# Mutating a helical minibinder against ribosomal protein uL13

The binder covered a stretch of helices and neighboring loops on uL13, a large ribosomal subunit protein from the Parcubacteria group. On that surface, exposed aromatic and aliphatic side chains lay among amides and basic residues. All structures and outcomes here were computed, and none was checked by experiment.

Target sequence: MIKIDANNLILGRVATEIATYLLGKHRASYVPYKITGEIVEVNNSEKIVVTGKKMLQKNYYHHTGYPGHLKTIKMKELSKADLLRQAVWNMLPKNKLRVERFKLLKLV

Starting binder, 89 residues: PSEEELSPEELVSVMAYLLGEEMLAEIEEEMKKGRNIYDALEMLVEEYERRKREFKESGGESARQMLRMYESPKMRELYRQMKEYLRRR

In silico complex, binder last:
């Protein structure tokens, strides 16, 4: 079991590290077609640094002239834990093992 | 009062963010190939439905929490609006 303290860590960096452990790439026995990863327990997920939230307001289709409306459709409705889970999921290979690897992730 | 109805462009931006910023990049790539906003909505609907199926079939706490988020009233309303635009196309 791998324990990670997410306090003050940047979302993308910690998600990449988690994905590496879930894949098992940290082990010499790693092969892409087998489950060789470890359980990853993440503490303090609510204290991660999220830098991508403001991008929703900037990358939105600006040709519509839609500035004030974006404030009511907020990125903030996703908890930091949900953001981390989603980031890790997106970094796992899109194959049959994805779900089994995702099971190894525990946020506490 | 009814929940705020979003334009197709607004739906694409919000849903792509909610599914992950990588979805926005995928959609932008397809739109450079001449795909329109309704094709982007279709991509988002398909991915949303696929992820729900995968999370439902999965065990484990993280998958249950993701399914909870995907089935939230907010996500279901966005999904409903996307399906309505695709139905009317």
């Amino acid at each position: 079991m791998i324990k990670i303290d997410a306090n003050n860590l940047i979302l993308g960096r910690v998600a990449t590290e988690i994905a590496t452990y879930l894949l098992g790439k940290h082990r010499a026995s790693y092969v892409p077609y087998k489950i060789t990863g470890e359980i990853v327990e993440v503490n303090n997920s609510e204290k991660i640094v999220v830098t991508g939230k403001k991008m929703l307001q900037k990358n939105y289709y600006h040709h519509t002239g839609y500035p004030g409306h974006l404030k009511t459709i907020k990125m903030k409705e996703l908890s930091k834990a949900d953001l981390l889970r989603q980031a890790v999921w997106n970094m796992l290979p899109k194959n049959k093992l994805r779900v089994e690897r995702f099971k190894l992730l525990k946020l506490v | 009062p009814s929940e705020e109805e979003l334009s197709p462009e607004e739906l694409v931006s919000v849903m792509a963010y909610l599914l992950g910023e990588e979805m926005l990049a995928e959609i932008e790539e397809e739109m450079k190939k001449g795909r329109n906003i309704y094709d982007a909505l279709e991509m988002l609907v398909e991915e949303y439905e696929r992820r729900k199926r995968e999370f439902k079939e999965s065990g484990g706490e993280s998958a249950r929490q993701m399914l909870r988020m995907y089935e939230s009233p907010k996500m279901r309303e966005l999904y409903r609006q996307m399906k309505e635009y695709l139905r009317r196309r």

In the starting model, the binder's first helix lay along target Leu56, Tyr60 and Leu78, its third met target Trp89 and Asn90, and its fourth covered target Arg85 and Phe102. Every mutation was made in the binder, and each design was compared with its parent sequence, the best one up to that point.

## Leu19 to Phe

Leu19, in the first helix, made a backbone hydrogen bond to target Asn90. Replacing it with Phe was predicted to strengthen binding, and this design became the parent sequence. The pose shifted, the bond to Asn90 passed to binder Leu18, and binder Leu6 left target Ile73. The ring only grazed target Gln86 and Asn90, so it may have helped indirectly, by reseating the helix.

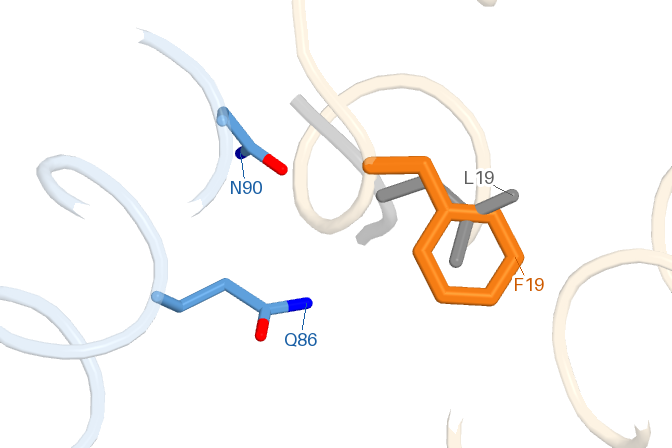
Leu19 to Phe beside target Gln86 and Asn90, with the old side chain in gray, the new one in orange and target residues in blue. The close-ups each come from a single predicted structure, whose polar contacts are dashed; some don't hold up in repeat predictions, and the text doesn't count them.

## Ser7 to Asp and Leu18 to Ile

Ser7, in the opening loop, had no lasting contact. Leu18 rested against target Met75 and hydrogen-bonded through its backbone to target Gln86 and Asn90. The pair was computed to be unfavorable and was dropped. Asp7 found no partner, while Ile18 moved to target Leu78 and kept only the Gln86 bond. A β-branched side chain may have fitted this helical position less well, though it was not tested alone.

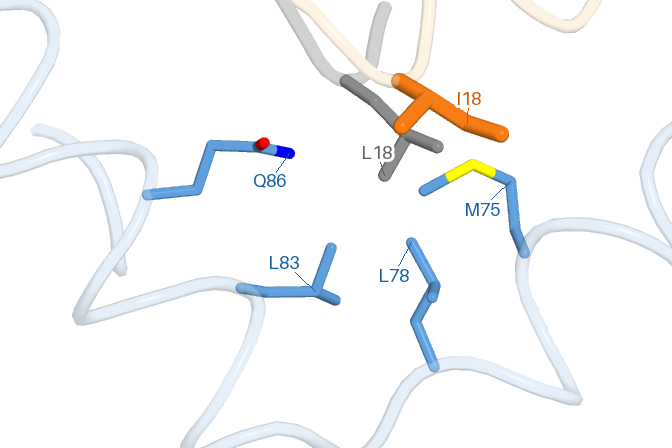
Leu18 to Ile among target Met75, Leu78, Leu83 and Gln86.

## Leu18 to Ile and Gly60 to Leu

The same mutation of Leu18, with its contacts to target Met75, Gln86 and Asn90, was combined with one at Gly60, a loop residue that brushed target Lys103. Predicted binding weakened sharply, and the parent sequence stayed. Ile18 lay against Gln86 and Leu60 reached target Val99, but binder Glu26 lost its salt bridge to target Lys94, and binder Ser62 its bond to the target Leu105 backbone. Removing a flexible glycine may have strained the loop.

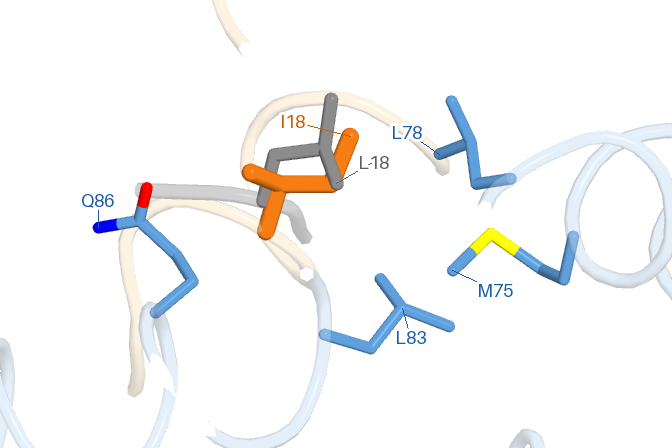
Leu18 to Ile with target Met75, Leu78, Leu83 and Gln86.

## Gly59 to Glu and Ala63 to Met

Gly59, in that loop, skimmed target Lys103, and Ala63, in the fourth helix, only just reached target Phe102. Together the mutations were computed to be favorable, and both entered the parent sequence. Met63 spread across target Trp89, Val99 and Phe102, and binder Met66 also gained Trp89, while Glu59 remained marginal. A long, flexible side chain filling a hydrophobic patch was the likeliest explanation, although neither mutation was isolated.

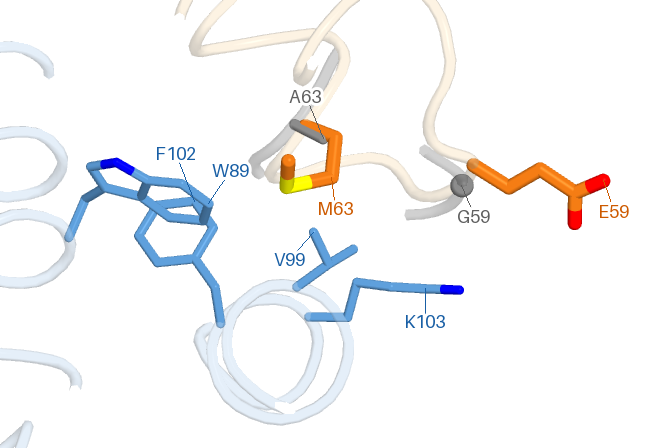
Ala63 to Met and Gly59 to Glu near target Trp89, Val99, Phe102 and Lys103.

## Phe19 to Ile and Gly60 to Asp

Phe19 lightly touched target Gln86 and Asn90, as Gly60 did target Lys103. This design was predicted to weaken binding greatly and was set aside. Asp60 formed a salt bridge with Lys103 and Ile19 stayed peripheral, but the pose moved and binder Leu18 lost its bond to Asn90. The new charge pair apparently could not offset losing the ring, the glycine or both.

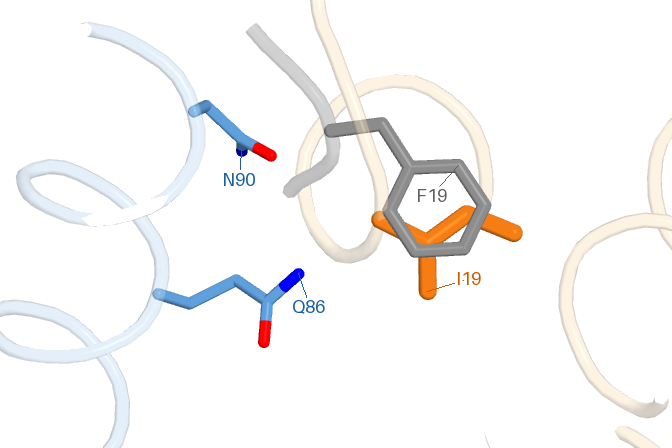
Phe19 to Ile beside target Gln86 and Asn90.

## Leu18 to Glu and Arg51 to Gln

Leu18 lay against target Met75 and Leu78, its backbone bonded to target Asn90. Arg51, in the third helix, also bonded to Asn90, despite sitting near the like charge of target Arg98. The result was computed to be strongly unfavorable, and neither mutation was kept. Glu18 bonded to target Gln86 and Gln51 to target Trp89, but the pose shifted and binder Tyr70 left Gln86. Trading hydrophobic packing for a carboxylate probably cost more than relieving the repulsion gained.

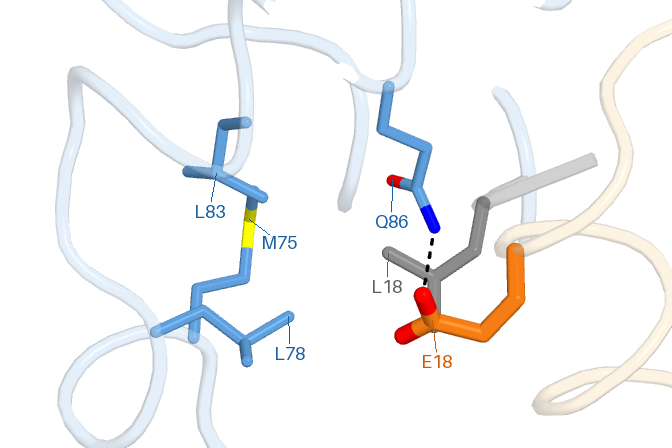
Leu18 to Glu among target Met75, Leu78, Leu83 and Gln86.

## Met31 to Trp and Phe55 to Pro

Met31, in the second helix, contacted target Tyr60, and Phe55, in the third, leaned on target Trp89. The calculation came out heavily unfavorable, with no reliable placement of the binder, so the parent sequence stood. Proline would remove an aromatic contact and disrupt helical hydrogen bonding, though the bulk of Trp31 could also have contributed.

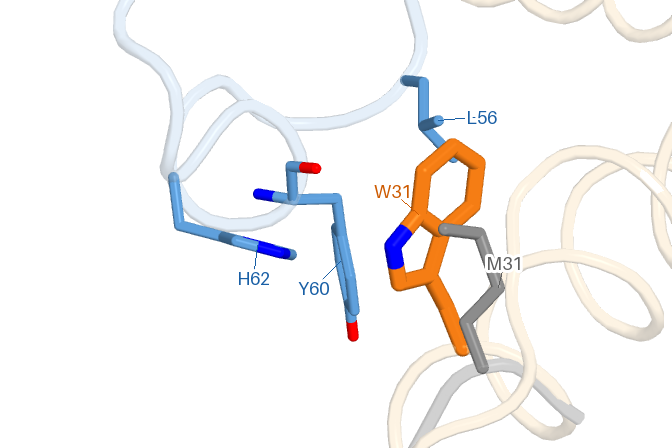
Met31 to Trp, laid onto the parent's pose, near target Leu56, Tyr60 and His62.

## Ser13 to Lys

Ser13, in the first helix, sat against target Met55. Lysine left predicted binding about unchanged and was not adopted here. It made only glancing contact with target Met55 and Tyr61, suggesting that the position had room for a long polar side chain.

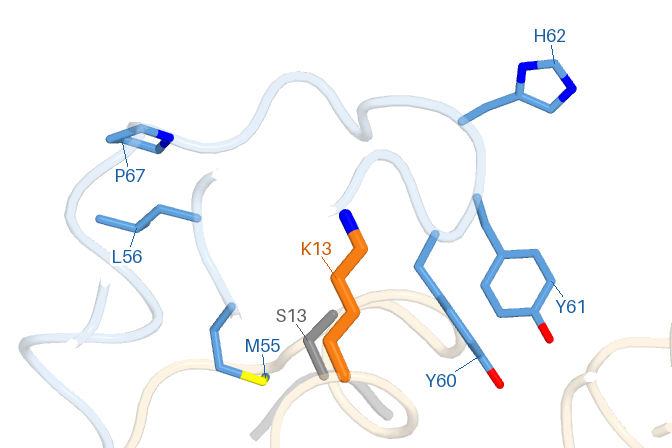
Ser13 to Lys near target Met55, Leu56, Tyr60 and Tyr61.

## Glu3 to Met and Phe19 to Met

Glu3, in the opening loop, grazed target Lys74, while Phe19 bordered target Gln86 and Asn90. A large loss of binding was predicted, and the design was discarded. Met3 held no steady contact. The backbone bond to Asn90 returned from binder Leu18 to position 19, as in the starting design, and binder Met75 left target Leu78. This fitted the idea that Phe19 seated the helix, without excluding an effect of Met3.

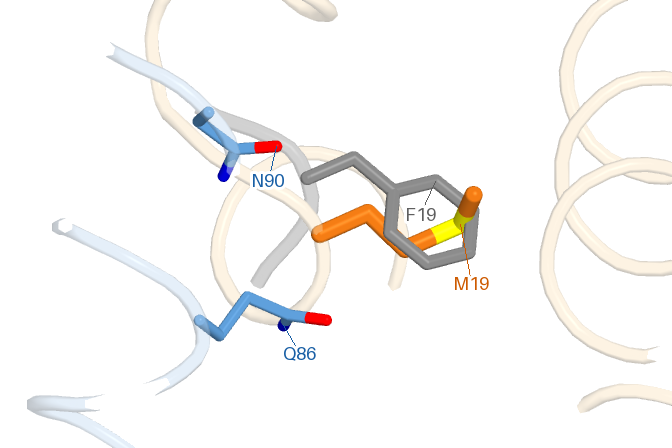
Phe19 to Met beside target Gln86 and Asn90.

## Glu9 to Lys

Glu9, early in the first helix, lay against target Tyr61 and bonded to it through the backbone. The charge reversal was computed to be roughly neutral and was not retained. Lys9 lost the bond but kept the packing, which presumably relied on the aliphatic stem that both side chains share.

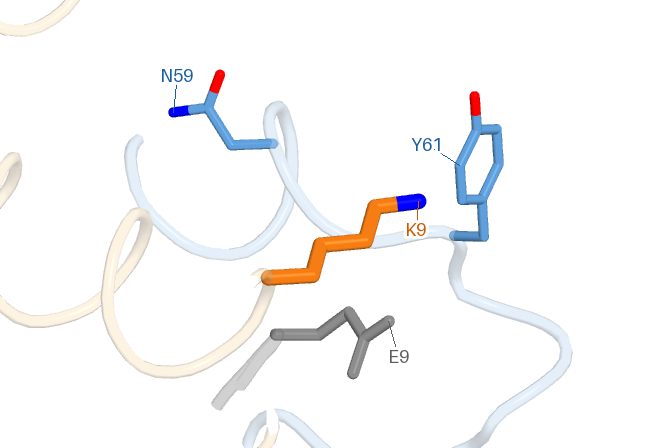
Glu9 to Lys beside target Asn59 and Tyr61.

## Glu54 to Leu

Glu54, in the third helix, rested on target Trp89. Predicted binding hardly moved with leucine, so the parent kept Glu. Leu54 touched both Trp89 and target Val99, and binder Glu10 gained target Leu70. The glutamate stem may already have covered the indole adequately.

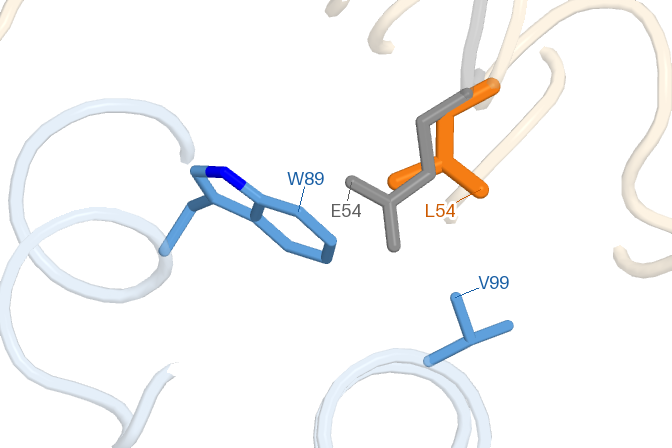
Glu54 to Leu against target Trp89 and Val99.

## Glu10 to Asp and Glu22 to Ile

Glu10, in the first helix, had no stable partner, whereas Glu22, in the second, formed a salt bridge with target Lys94. These mutations were predicted to weaken binding severely and were rejected. No dependable pose emerged. Loss of the salt bridge may have contributed, as may the poorer helix propensity of Asp.

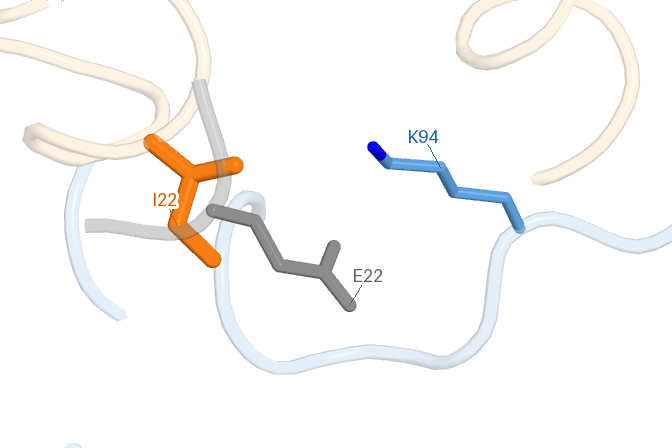
Glu22 to Ile, laid onto the parent's pose, near target Lys94.

## Ser62 to Gln and Met66 to Glu

In the fourth helix, Ser62 touched target Phe102 and bonded to the target Leu105 backbone, while Met66 spanned target Arg85, Gln86, Trp89 and Phe102. The pair was computed to be very unfavorable and went no further. Gln62 added a bond to the target Lys103 backbone, and Glu66 formed a salt bridge with Arg85 but gave up Gln86 and Trp89. Placing a charge in this hydrophobic cluster probably outweighed the polar gains.

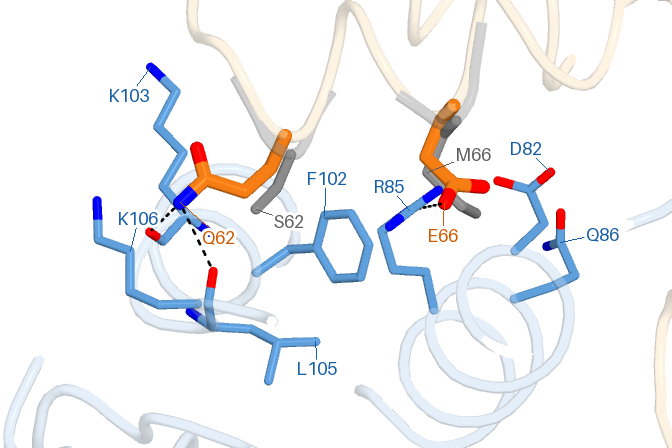
Met66 to Glu and Ser62 to Gln near target Arg85, Gln86, Phe102, Lys103 and Leu105.

## Glu28 to Pro and Tyr70 to Glu

Glu28, in the second helix, brushed target Leu56 and Gln57. Tyr70 both lay against and hydrogen-bonded to target Gln86. Binding was predicted to be much weaker, leaving the parent sequence in place. In the shifted pose, Pro28 had no steady contact, Glu70 scarcely reached Gln86, and binder Lys74 and Met75 left target Leu78. Either a distorted helix or the missing ring could have been responsible.

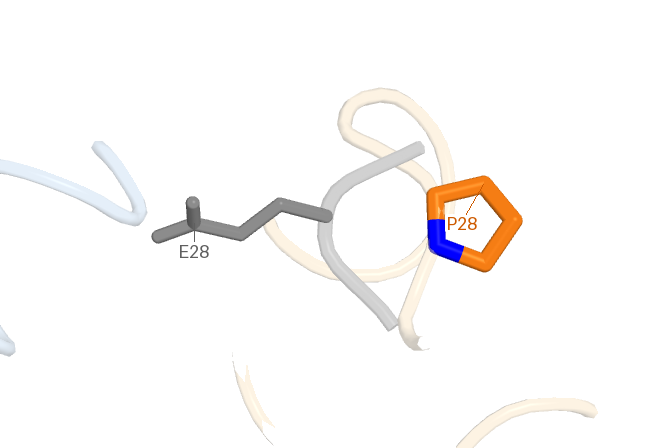
Glu28 to Pro, with the parent binder laid onto the new pose and no target residue near enough to draw.

## Glu28 to Val and Arg51 to Trp

Glu28 lay at the fringe of target Leu56 and Gln57, and Arg51 bonded to target Asn90 near target Arg98. This combination was computed to be unfavorable and was not carried forward. Val28 reached target Tyr60 and His63, and Trp51 met target Trp89, but the Asn90 bond disappeared and binder Met69 left target Leu78. As with Gln51, losing that bond may have mattered more than escaping Arg98.

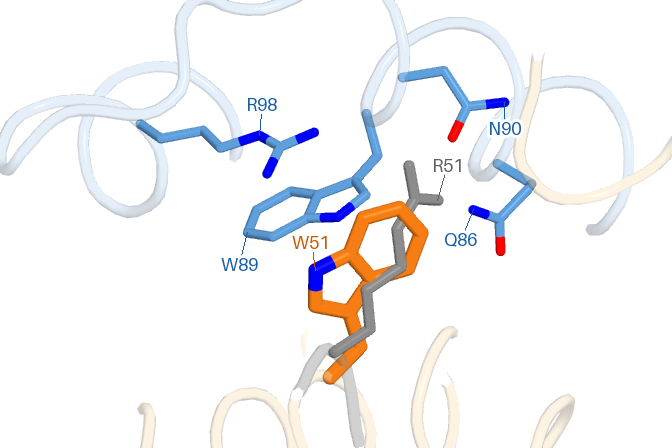
Arg51 to Trp among target Gln86, Trp89, Asn90 and Arg98.

## Leu24 to Ile

Leu24, in the second helix, contacted target Leu56. The swap made essentially no difference to predicted binding, and the parent was retained. Ile24 kept the contact, as might be expected of an isomer, and a new salt bridge between binder Lys74 and target Glu77 brought no evident benefit.

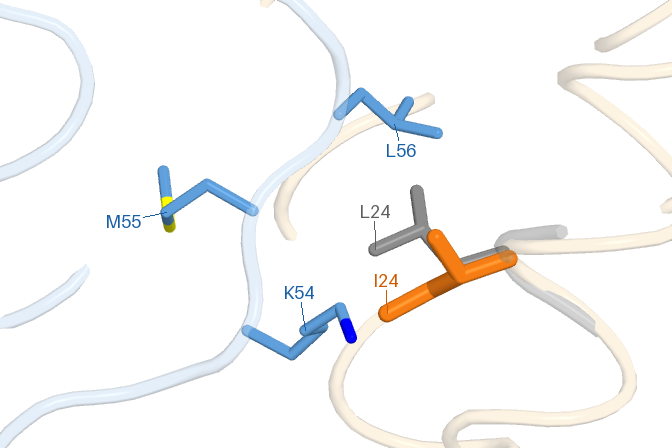
Leu24 to Ile near target Lys54, Met55 and Leu56.

## Ser13 to Lys and Leu24 to Lys

Ser13 touched target Met55, and Leu24 touched target Leu56. The two lysines were predicted to strengthen binding, and both joined the parent sequence. Lys13 only skimmed Met55, and Lys24 had no steady partner. Instead the pose shifted: binder Leu6 met target Tyr60, Val14 met target Met55, and Glu10 paired with target Lys58, while Glu22 released target Lys94. Since Lys13 alone had been neutral, Lys24 or the combination probably favored this new seating.

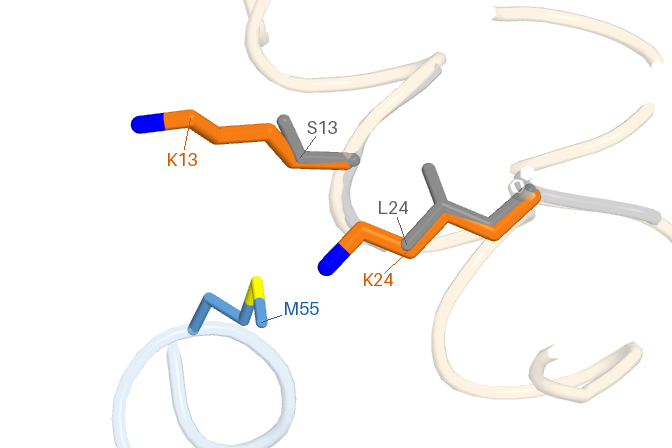
Ser13 to Lys and Leu24 to Lys, with the parent binder laid onto the new pose and target Met55 drawn.

## Glu59 to Leu and Ser62 to Lys

Glu59 now made a backbone hydrogen bond to target Lys103, and Ser62 sat against target Phe102. The computed effect was strongly unfavorable, with no trustworthy pose, and both mutations were dropped. Removing an acid and adding a long basic side chain beside Lys103 may have caused repulsion or crowding.

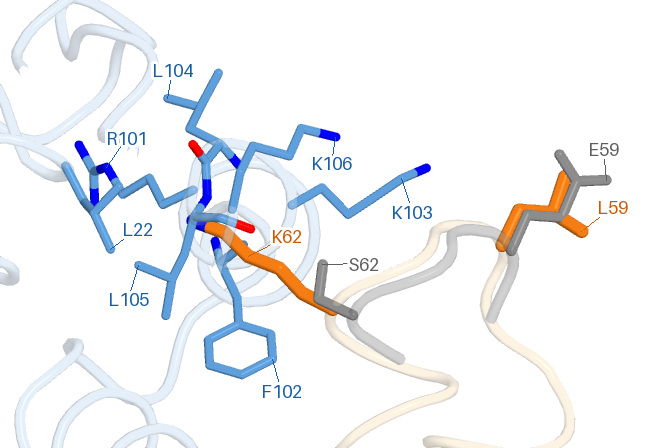
Ser62 to Lys and Glu59 to Leu, laid onto the parent's pose, near target Arg101, Phe102, Lys103 and Leu105.

## Phe19 to Tyr

Phe19 still made only light contact with target Gln86 and Asn90. Adding a hydroxyl was predicted to weaken binding drastically, so Phe stayed. The binder could no longer be placed with confidence. The sparse contacts did not explain this, though the ring may have occupied a space with no room for a polar tip.

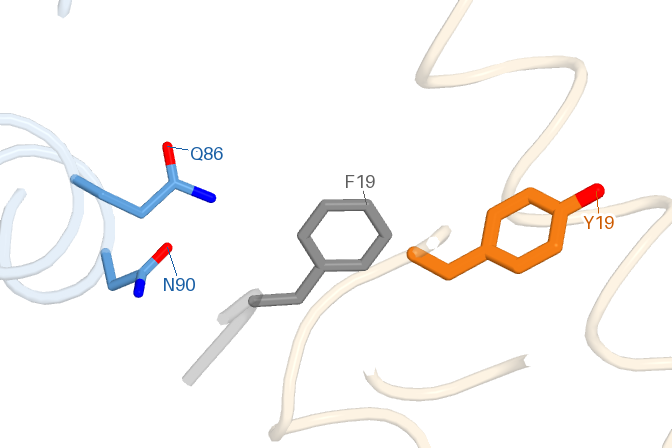
Phe19 to Tyr, laid onto the parent's pose, beside target Gln86 and Asn90.

## The resulting design

The best design carried Ser13 to Lys, Leu19 to Phe, Leu24 to Lys, Gly59 to Glu and Ala63 to Met. It was predicted to bind far more strongly than the start, with a confidently modelled interface.

Final binder: PSEEELSPEELVKVMAYLFGEEMKAEIEEEMKKGRNIYDALEMLVEEYERRKREFKESEGESMRQMLRMYESPKMRELYRQMKEYLRRR

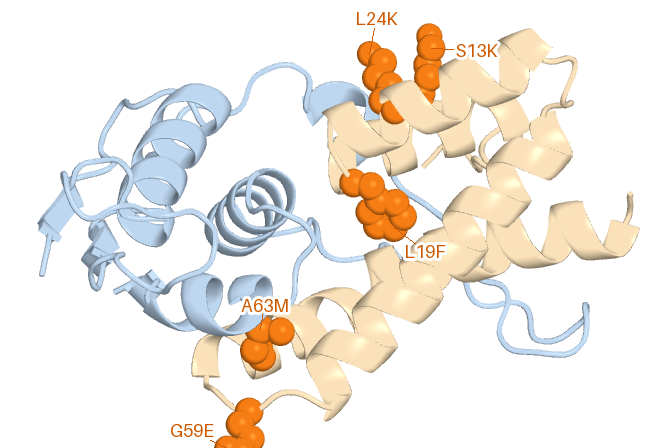
The whole final complex, with the target in pale blue, the binder in pale orange and side chains that differ from the start as orange spheres.

## What the predictions favored on this target

The predictions favored hydrophobic cover over target Trp89, Val99 and Phe102, supplied by binder Phe55, Met63 and Met66, with a small Ser62 alongside. Binder Val14, Tyr17 and Leu18 covered target Met55 and Leu56, and Met69 reached target Leu78. Between these patches, target Gln86 and Asn90 took hydrogen bonds from the binder's Leu18 backbone, Arg51 and Tyr70. At the edges, acidic binder residues paired with target Lys58 and Lys94.

Phe was the preferred residue at binder position 19 despite its slight contact, whereas positions 9, 13, 24 and 54 tolerated substitution. Designs fared worse in the predictions when they put proline in a helix, placed acids at 18, 66 or 70, enlarged Gly60 or Ser62, or replaced Leu18 or Arg51, though these cautions all came from paired mutations. An added salt bridge or hydrophobic contact often failed to help when established contacts were lost with it.